Biochemist: The target is a bacterial flavodoxin-like domain-containing protein, and the design is a 68-residue minibinder.

Target sequence: MADRILVTYASRTGSTIGVAQAIAATLTEQGMQVDVIPMPDVKELNLYKAVIAGSAIQGGVWLPEAMHFLQKHRAALNQRPFAAFLVCMTLAMGGGKYREHVSTWMQPVRSLVKTRSEGLFAGALDIKKIPSLGDRIKFRLSVIFRIWEEGDHRDWNAIRIWASALPKLLL

Starting design: SFKVALFKSAVLFASSLPDDLSDELEEEIEDAVLSATKKIFEANGGELTEEEKDQPVFFMDMMGGDQQ

A model of the two together, with the target as the first chain:
Amino acid sequence: MADRILVTYASRTGSTIGVAQAIAATLTEQGMQVDVIPMPDVKELNLYKAVIAGSAIQGGVWLPEAMHFLQKHRAALNQRPFAAFLVCMTLAMGGGKYREHVSTWMQPVRSLVKTRSEGLFAGALDIKKIPSLGDRIKFRLSVIFRIWEEGDHRDWNAIRIWASALPKLLL
Amino acid sequence: SFKVALFKSAVLFASSLPDDLSDELEEEIEDAVLSATKKIFEANGGELTEEEKDQPVFFMDMMGGDQQ
């Protein structure tokens, strides 16, 4: 029977979902059974040999629902191999100069669950999808000030390379 | 710098907006704030230095909001 792996995520505008799906597709191509489930919908972890969990970033941390997932399942997650990823627009800035800073945003995750690998990925910015007026204004100001560009900044090759290395680290 | 202060002021204003505005008023506010801020930014050179870009206020993932 093939190993069963959970890829679980928390996202607000959908770019993190696409990253989770790309990770799962890569693992499926390597012969694994992969479930892709939003974190609020995960009921139990006993079916899974390993867990890969990722979240969008808000305020320099994983989304509140993602941190709640880690807290709720802390014991089960620490009983099996675990890898974490994040998706943020800061990694679309400055040609990679902020990777070390962004890596520090994993520290709250590391304090709850031992990670065997951490993926740091740029996201996508589609301002029309943002429901809050204040947030839309903030992101459009960032575009006006040329801090970053609207659009899809996800590096699918980097995501696939990271995911393809996970079986050796998790299994 | 004035351009960093301009950005900070505009972000603070955006963060202070009430949740219960009509769609029409929201659009009008958004257009007014962005147009005014853009004109002032461009009148002051329309660029930030690399040092200015390192200011924490420009790390939008630190300011919150749903973009991922």

How does it sit?

Structural biologist: All the structures and binding effects here are computed, and none is measured. The binder's first two helices lie along the target helix spanning Leu133 to Phe145. Its third helix reaches target Lys97, Tyr98 and Trp105, and its tail ends among the target residues from Ser11 to Thr16. Each variant is compared with the reference, the best design so far, initially this one.

Biochemist: Binder Glu30 touches target Leu133 and Ile137 and forms salt bridges with Arg136 and Arg140, while Gln67 hydrogen-bonds through its backbone to target Thr13. Is the Glu30Tyr, Gln67Met variant predicted to bind better?

Structural biologist: No, it is predicted to be comparable, so the reference stays. Tyr30 keeps only the nonpolar contacts, and Met67 adds packing against target Met89, Phe139 and Trp148. That may offset the lost salt bridges.

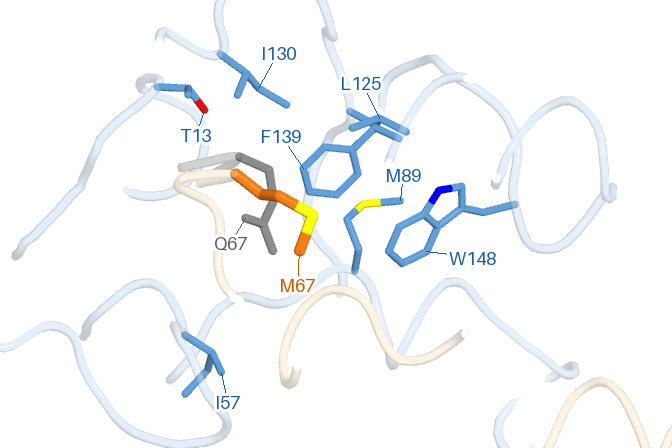
Gln67Met near target Thr13, Met89, Phe139 and Trp148, with the old side chain gray, the new one orange and target residues blue. Here and below, any dashes link polar atoms that lie close in one sampled model; only those that persist from model to model count as bonds in the text.

Biochemist: Binder Asp66 grazes target Gln58 and Ile130. After Asp66Asn with Gln67Gly, does predicted binding go down?

Structural biologist: No, it stays level, and neither is kept. Asn66 hydrogen-bonds to target Asp135. Gly67 retains the bond to target Thr13, which needs no side chain.

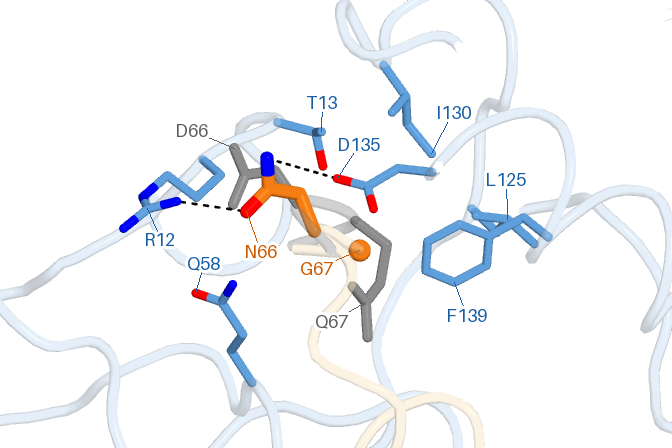
Asp66Asn and Gln67Gly near target Thr13, Gln58 and Asp135.

Biochemist: Binder Asp61 touches target Ile57, Cys88 and Trp105 and hydrogen-bonds to Gly59, Gly60, Met89 and Thr90. Binder Gly65 only skims the target. Do Asp61Tyr and Gly65Met weaken the modelled hold?

Structural biologist: No, the modelled hold becomes firmer, and this is the new reference. Tyr61 touches only target Trp105, while Met65 lies against target Lys138 and Phe139. Added nonpolar contact or the removal of a partly buried charge could explain it, but the replacements aren't tested separately.

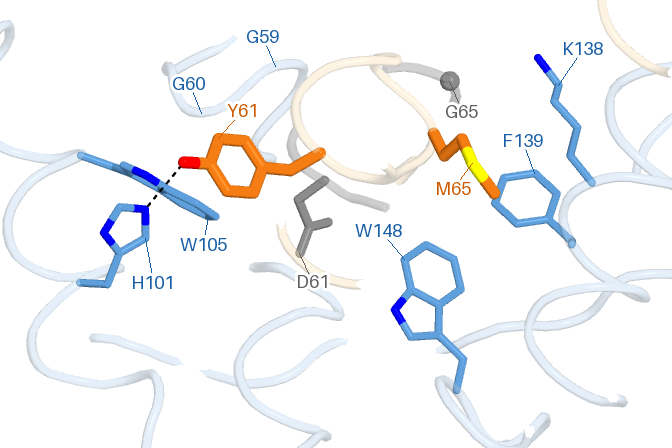
Asp61Tyr and Gly65Met near target Trp105, Lys138 and Phe139.

Biochemist: Binder Met60 meets target Ser142, Ile147 and Trp148. Binder Gln68 hydrogen-bonds around target Ser11 to Thr16 and to Ala124, and touches Ala56, Val87 and Gly123. Would Met60Phe with Gln68Gly tighten or loosen the grip?

Structural biologist: Loosen it, by prediction, so both are dropped. Phe60 trades target Ile147 for Lys138 and Phe139. Gly68 keeps some backbone bonds but loses the packing and side-chain bonds, plausibly weakening the tail's anchorage.

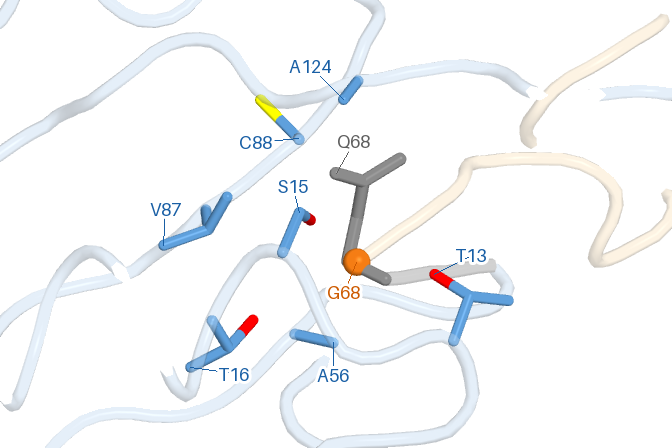
Gln68Gly near target Ser15, Thr16, Ala56 and Val87.

Biochemist: Binder Phe58 rests on target Tyr98 and His101, and Met65 on target Lys138 and Phe139. Is Phe58Asp with Met65Tyr a better binder?

Structural biologist: No, it is predicted to be worse. Asp58 has no lasting contact, and Tyr65 leaves target Phe139 for Asp135 and a hydrogen bond to Lys138. Losing aromatic packing at either site could be responsible.

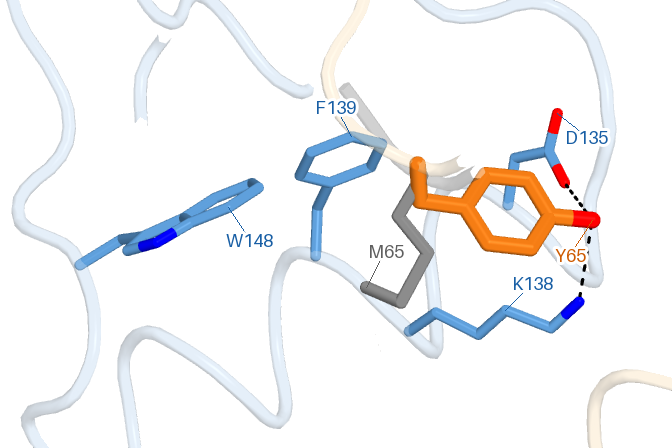
Met65Tyr near target Asp135, Lys138 and Phe139.

Biochemist: The backbone of binder Gly46 hydrogen-bonds to target Arg146. Does binding fall after Gly46Trp, with Met65Val beside target Lys138 and Phe139?

Structural biologist: Yes, predicted binding falls sharply. Val65 keeps methionine's partners, but Trp46 loses the bond and binder Phe41 leaves target Ile144. The loop may need a backbone shape that glycine adopts most easily.

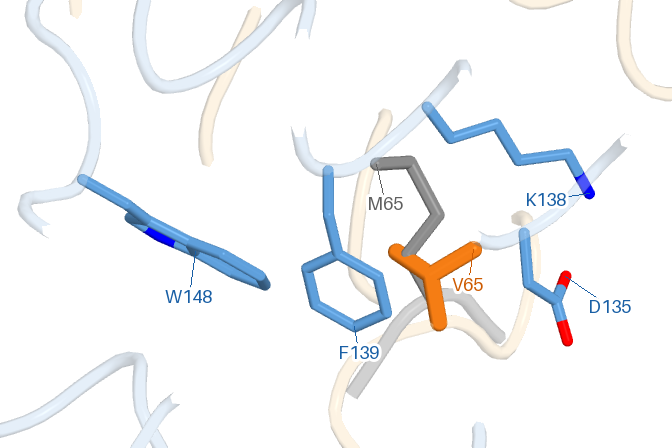
Met65Val near target Lys138 and Phe139.

Biochemist: Binder Thr37 touches target Leu141 and Phe145, and Gly64 brushes target Gln58 and Gly59. Do Thr37Leu and Gly64Ser reduce the hold?

Structural biologist: Yes, the computed hold is reduced. Leu37 loses target Phe145, and Ser64 makes no stable contact. Either larger side chain may fit its space poorly.

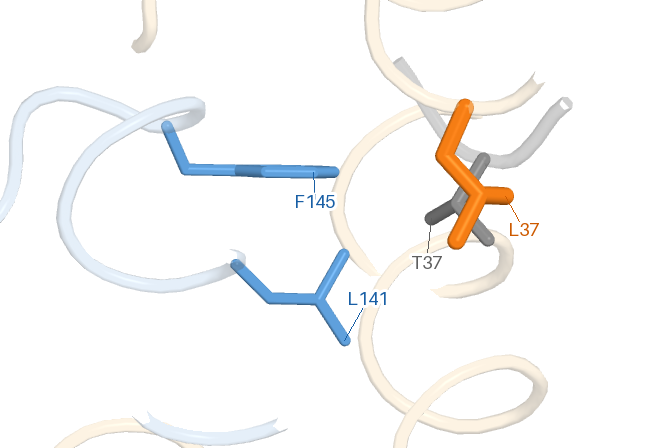
Thr37Leu near target Leu141 and Phe145.

Biochemist: Binder Phe7 spans target Leu141, Ser142, Phe145 and Ile147. Would Phe7Met, with Gly64Ala beside target Gln58, tighten or loosen the grip?

Structural biologist: Loosen it greatly, in the prediction. Ala64 reaches target Trp148, but Met7 keeps only target Phe145 and Ile147. A flexible chain probably covers this patch less well than a broad ring.

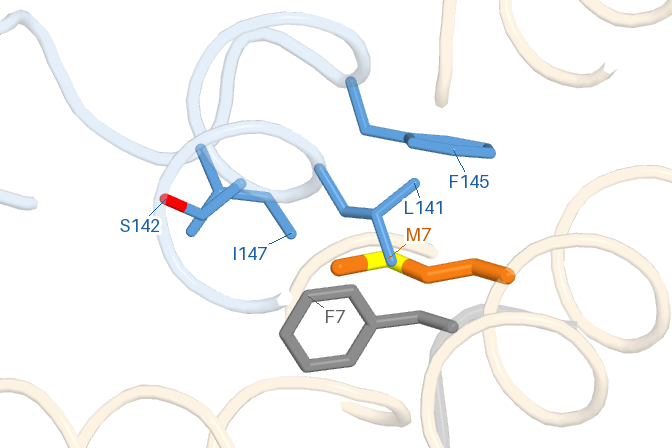
Phe7Met near target Leu141, Ser142, Phe145 and Ile147.

Biochemist: Binder Leu34 sits against target Arg140, Leu141 and Ile144, and Met60 against target Ser142, Ile147 and Trp148. Is Leu34Ala with Met60Pro predicted to be better?

Structural biologist: No, worse. Ala34 reaches only target Arg140, and Pro60 disengages. Both give up hydrophobic contact, and proline may also distort the third helix.

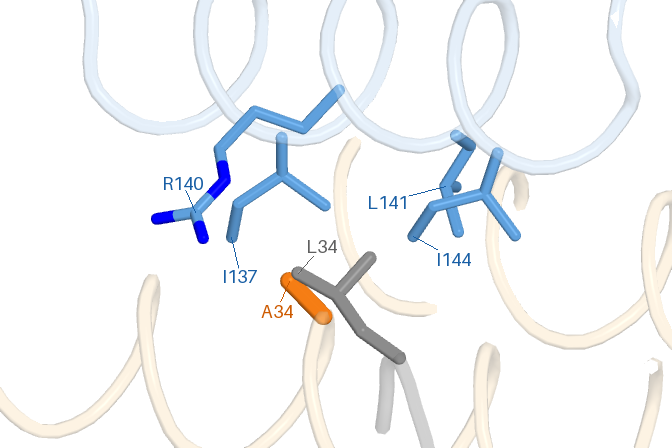
Leu34Ala near target Arg140, Leu141 and Ile144.

Biochemist: Now Phe7Met, on the patch around target Leu141, comes with Met65Trp, at target Lys138 and Phe139. Does binding go down?

Structural biologist: Yes, the predicted binding drops. Met7 keeps only target Leu141 and Phe145, and Trp65 only target Lys138. Methionine again covers less than phenylalanine, though either replacement could contribute.

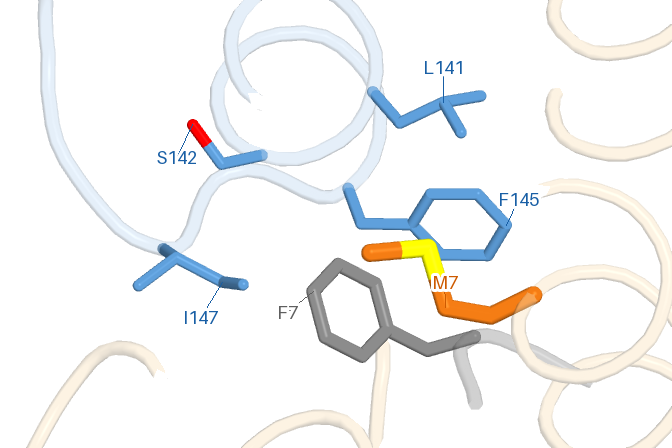
Phe7Met near target Leu141, Ser142, Phe145 and Ile147.

Biochemist: Binder Ala10 touches target Leu141, and Lys38 touches target Ile144. Do Ala10Tyr and Lys38Val weaken the hold?

Structural biologist: Yes, the modelled hold is far weaker. Both keep their partners, but binder Leu34 loses target Leu141 and binder Val11 loses target Lys138. The bulky tyrosine may be pushing its neighbours off the target.

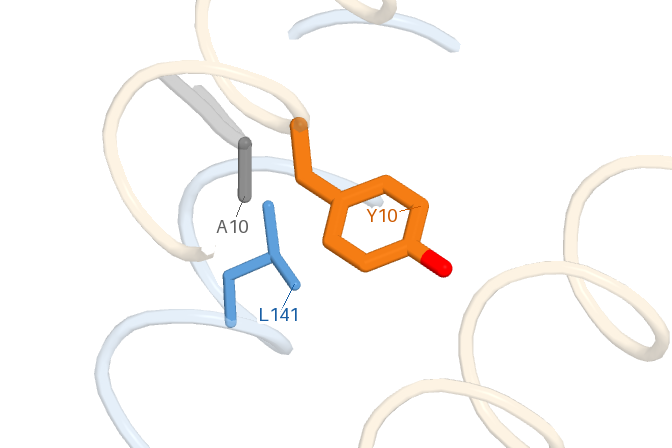
Ala10Tyr beside target Leu141.

Biochemist: Binder Ser15 hydrogen-bonds to target Lys138. Would Ser15Tyr tighten or loosen the grip, paired with Phe7Val on the Leu141 patch of the target?

Structural biologist: It is expected to loosen greatly. Tyr15 hydrogen-bonds to target Asp135 and Lys138, but Val7 reaches only target Phe145. The new polar bonds apparently cannot make up for the lost coverage.

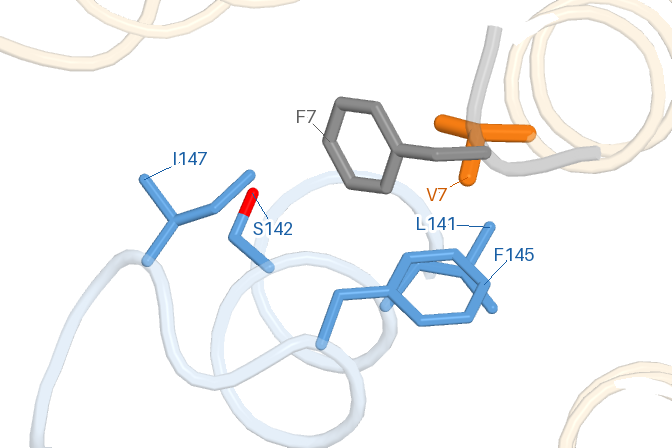
Phe7Val near target Leu141, Ser142, Phe145 and Ile147.

Biochemist: Binder Asp54 forms a salt bridge with target Lys97 and hydrogen-bonds to Tyr98. Is Asp54Arg better when joined by Gly46Gln, at the backbone bond to target Arg146?

Structural biologist: No, it is predicted to be worse. Arg54 puts a positive charge near target Lys97, probably causing repulsion. Gln46 loses the backbone bond, as tryptophan does, although binder Glu47 now pairs with target Arg146.

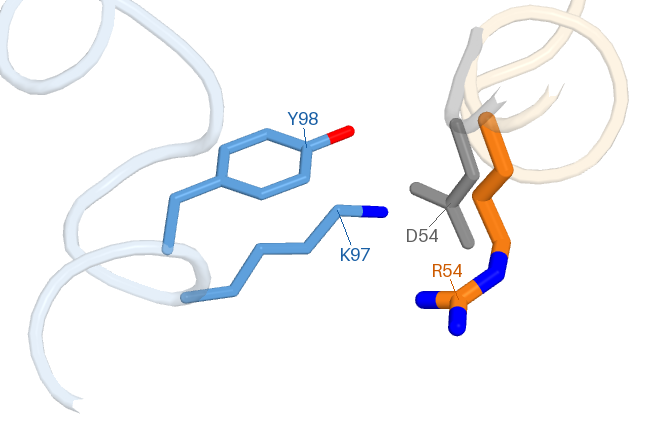
Asp54Arg near target Lys97 and Tyr98.

Biochemist: Binder Tyr61 leans on target Trp105. After Tyr61Glu alone, does binding go down?

Structural biologist: No, predicted binding goes up, making this the reference. Glu61 both touches and hydrogen-bonds to target His101 and Trp105. Its carboxylate likely suits their ring NH groups, and it reaches further than the original aspartate.

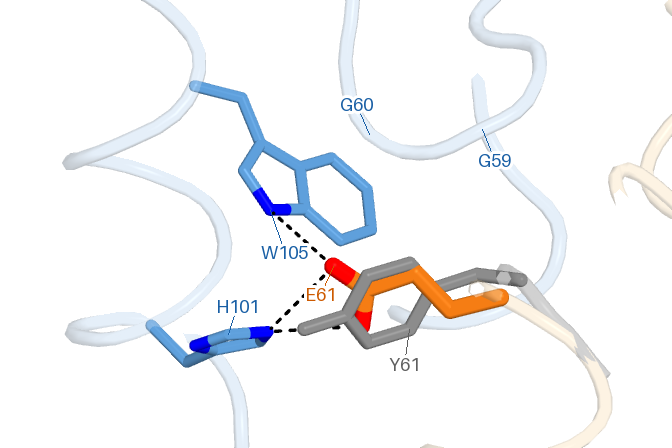
Tyr61Glu near target His101 and Trp105.

Biochemist: Binder Leu34 now contacts target Ile137, Arg140, Leu141 and Ile144. Does Leu34Tyr reduce the hold?

Structural biologist: Yes, the computed hold is greatly reduced. Tyr34 loses target Ile137 and Leu141. Since alanine also loses packing here, the site seems to need leucine's size and shape.

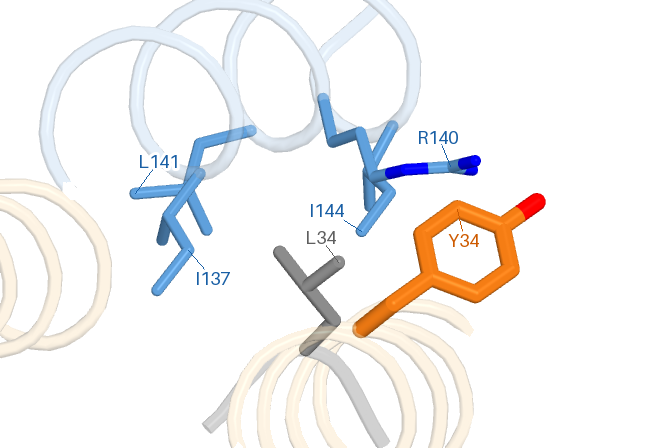
Leu34Tyr near target Ile137, Arg140, Leu141 and Ile144.

Biochemist: Binder Asp19 is in a loop, with no persistent target contact. Would Asp19Glu tighten or loosen the grip?

Structural biologist: Neither, the prediction suggests, so the reference stands. Glu19 carries the same charge and also stays clear of the target.

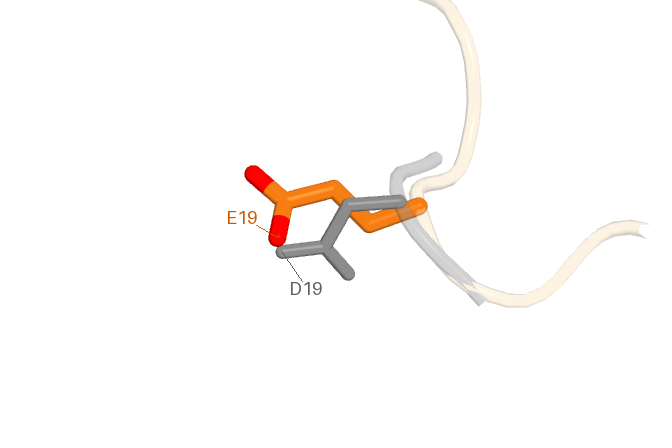
Asp19Glu, with no target residue close enough to draw.

Biochemist: Binder Glu30 pairs with target Arg136 and Arg140 and touches Ile137, while Asp54 bonds to target Lys97 and Tyr98. Is Glu30Lys with Asp54Leu better?

Structural biologist: No, it is predicted to be comparable and isn't kept. Lys30 lies on target Leu133 and Ile137, Leu54 on target Tyr98, and binder Glu42 gains a salt bridge to target Arg146. The original salt bridges seem replaceable, perhaps because new contacts compensate.

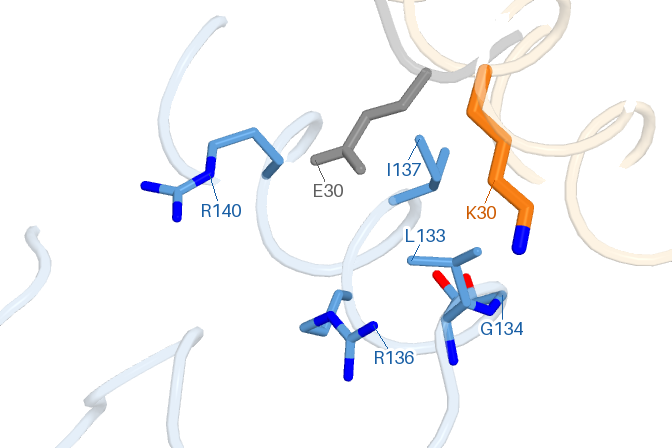
Glu30Lys near target Leu133, Arg136, Ile137 and Arg140.

Biochemist: Binder Val11 touches target Lys138. Does binding fall after Val11Asp, together with Leu34Asp in the site between target Ile137 and Ile144?

Structural biologist: Yes, predicted binding falls steeply. Asp11 gains a salt bridge with target Lys138, but Asp34 only grazes target Arg140 and Ile144. A short, charged side chain probably suits that hydrophobic site badly.

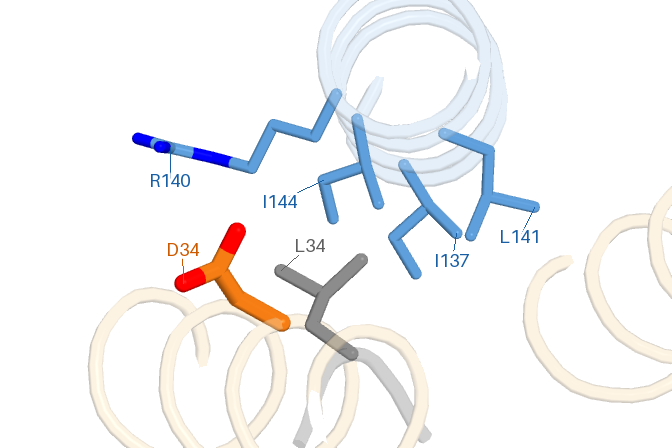
Leu34Asp near target Ile137, Arg140, Leu141 and Ile144.

Biochemist: Binder Glu27 has no regular target partner, and Pro56 touches target Ile147. Do Glu27Asp and Pro56Ile weaken the hold?

Structural biologist: No, the modelled hold becomes firmer, and both are kept. Asp27 remains out of contact, and Ile56 still touches target Ile147. Removing proline may steady the third helix, but the contacts don't explain the gain or show which replacement supplies it.

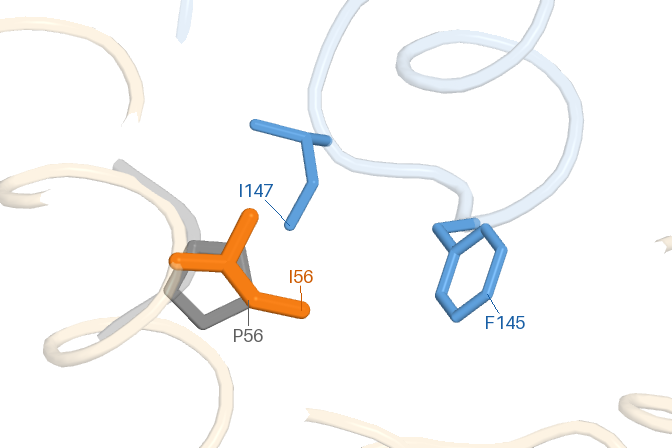
Pro56Ile near target Phe145 and Ile147.

Biochemist: Which design is best overall?

Structural biologist: That one. Relative to the start it carries Glu27Asp, Pro56Ile, Asp61Glu and Gly65Met, and it is predicted to bind far better, with a confidently modelled interface.

Final design: SFKVALFKSAVLFASSLPDDLSDELEDEIEDAVLSATKKIFEANGGELTEEEKDQIVFFMEMMGMDQQ

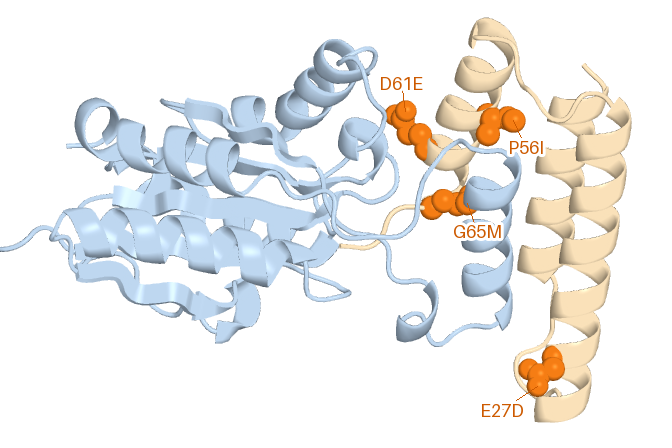
The final complex, with the target pale blue, the binder pale orange and side chains that differ from the start as orange spheres.

Biochemist: What does this target want from a binder?

Structural biologist: The predictions favor close hydrophobic coverage of target Ile137, Leu141, Ile144 and Phe145, using leucine at binder position 34, phenylalanine at 7, and small residues at 10 and 37. They favor Glu61 facing target His101 and Trp105, Met65 against target Lys138, and Gly46 in the loop beside target Arg146. They also support nonpolar side chains at binder positions 56, 58 and 60, and Gln68 anchoring the tail. The evidence is clearest for Leu34 and Glu61, since the rest comes from paired replacements.

Binder positions 19, 30, 66 and 67 look more tolerant. The predictions argue against shrinking, enlarging or charging Leu34, putting a smaller side chain at 7, crowding position 10, or placing a positive charge beside target Lys97. In these variants, an added hydrogen bond or salt bridge does not make up for lost packing at binder positions 7 and 34.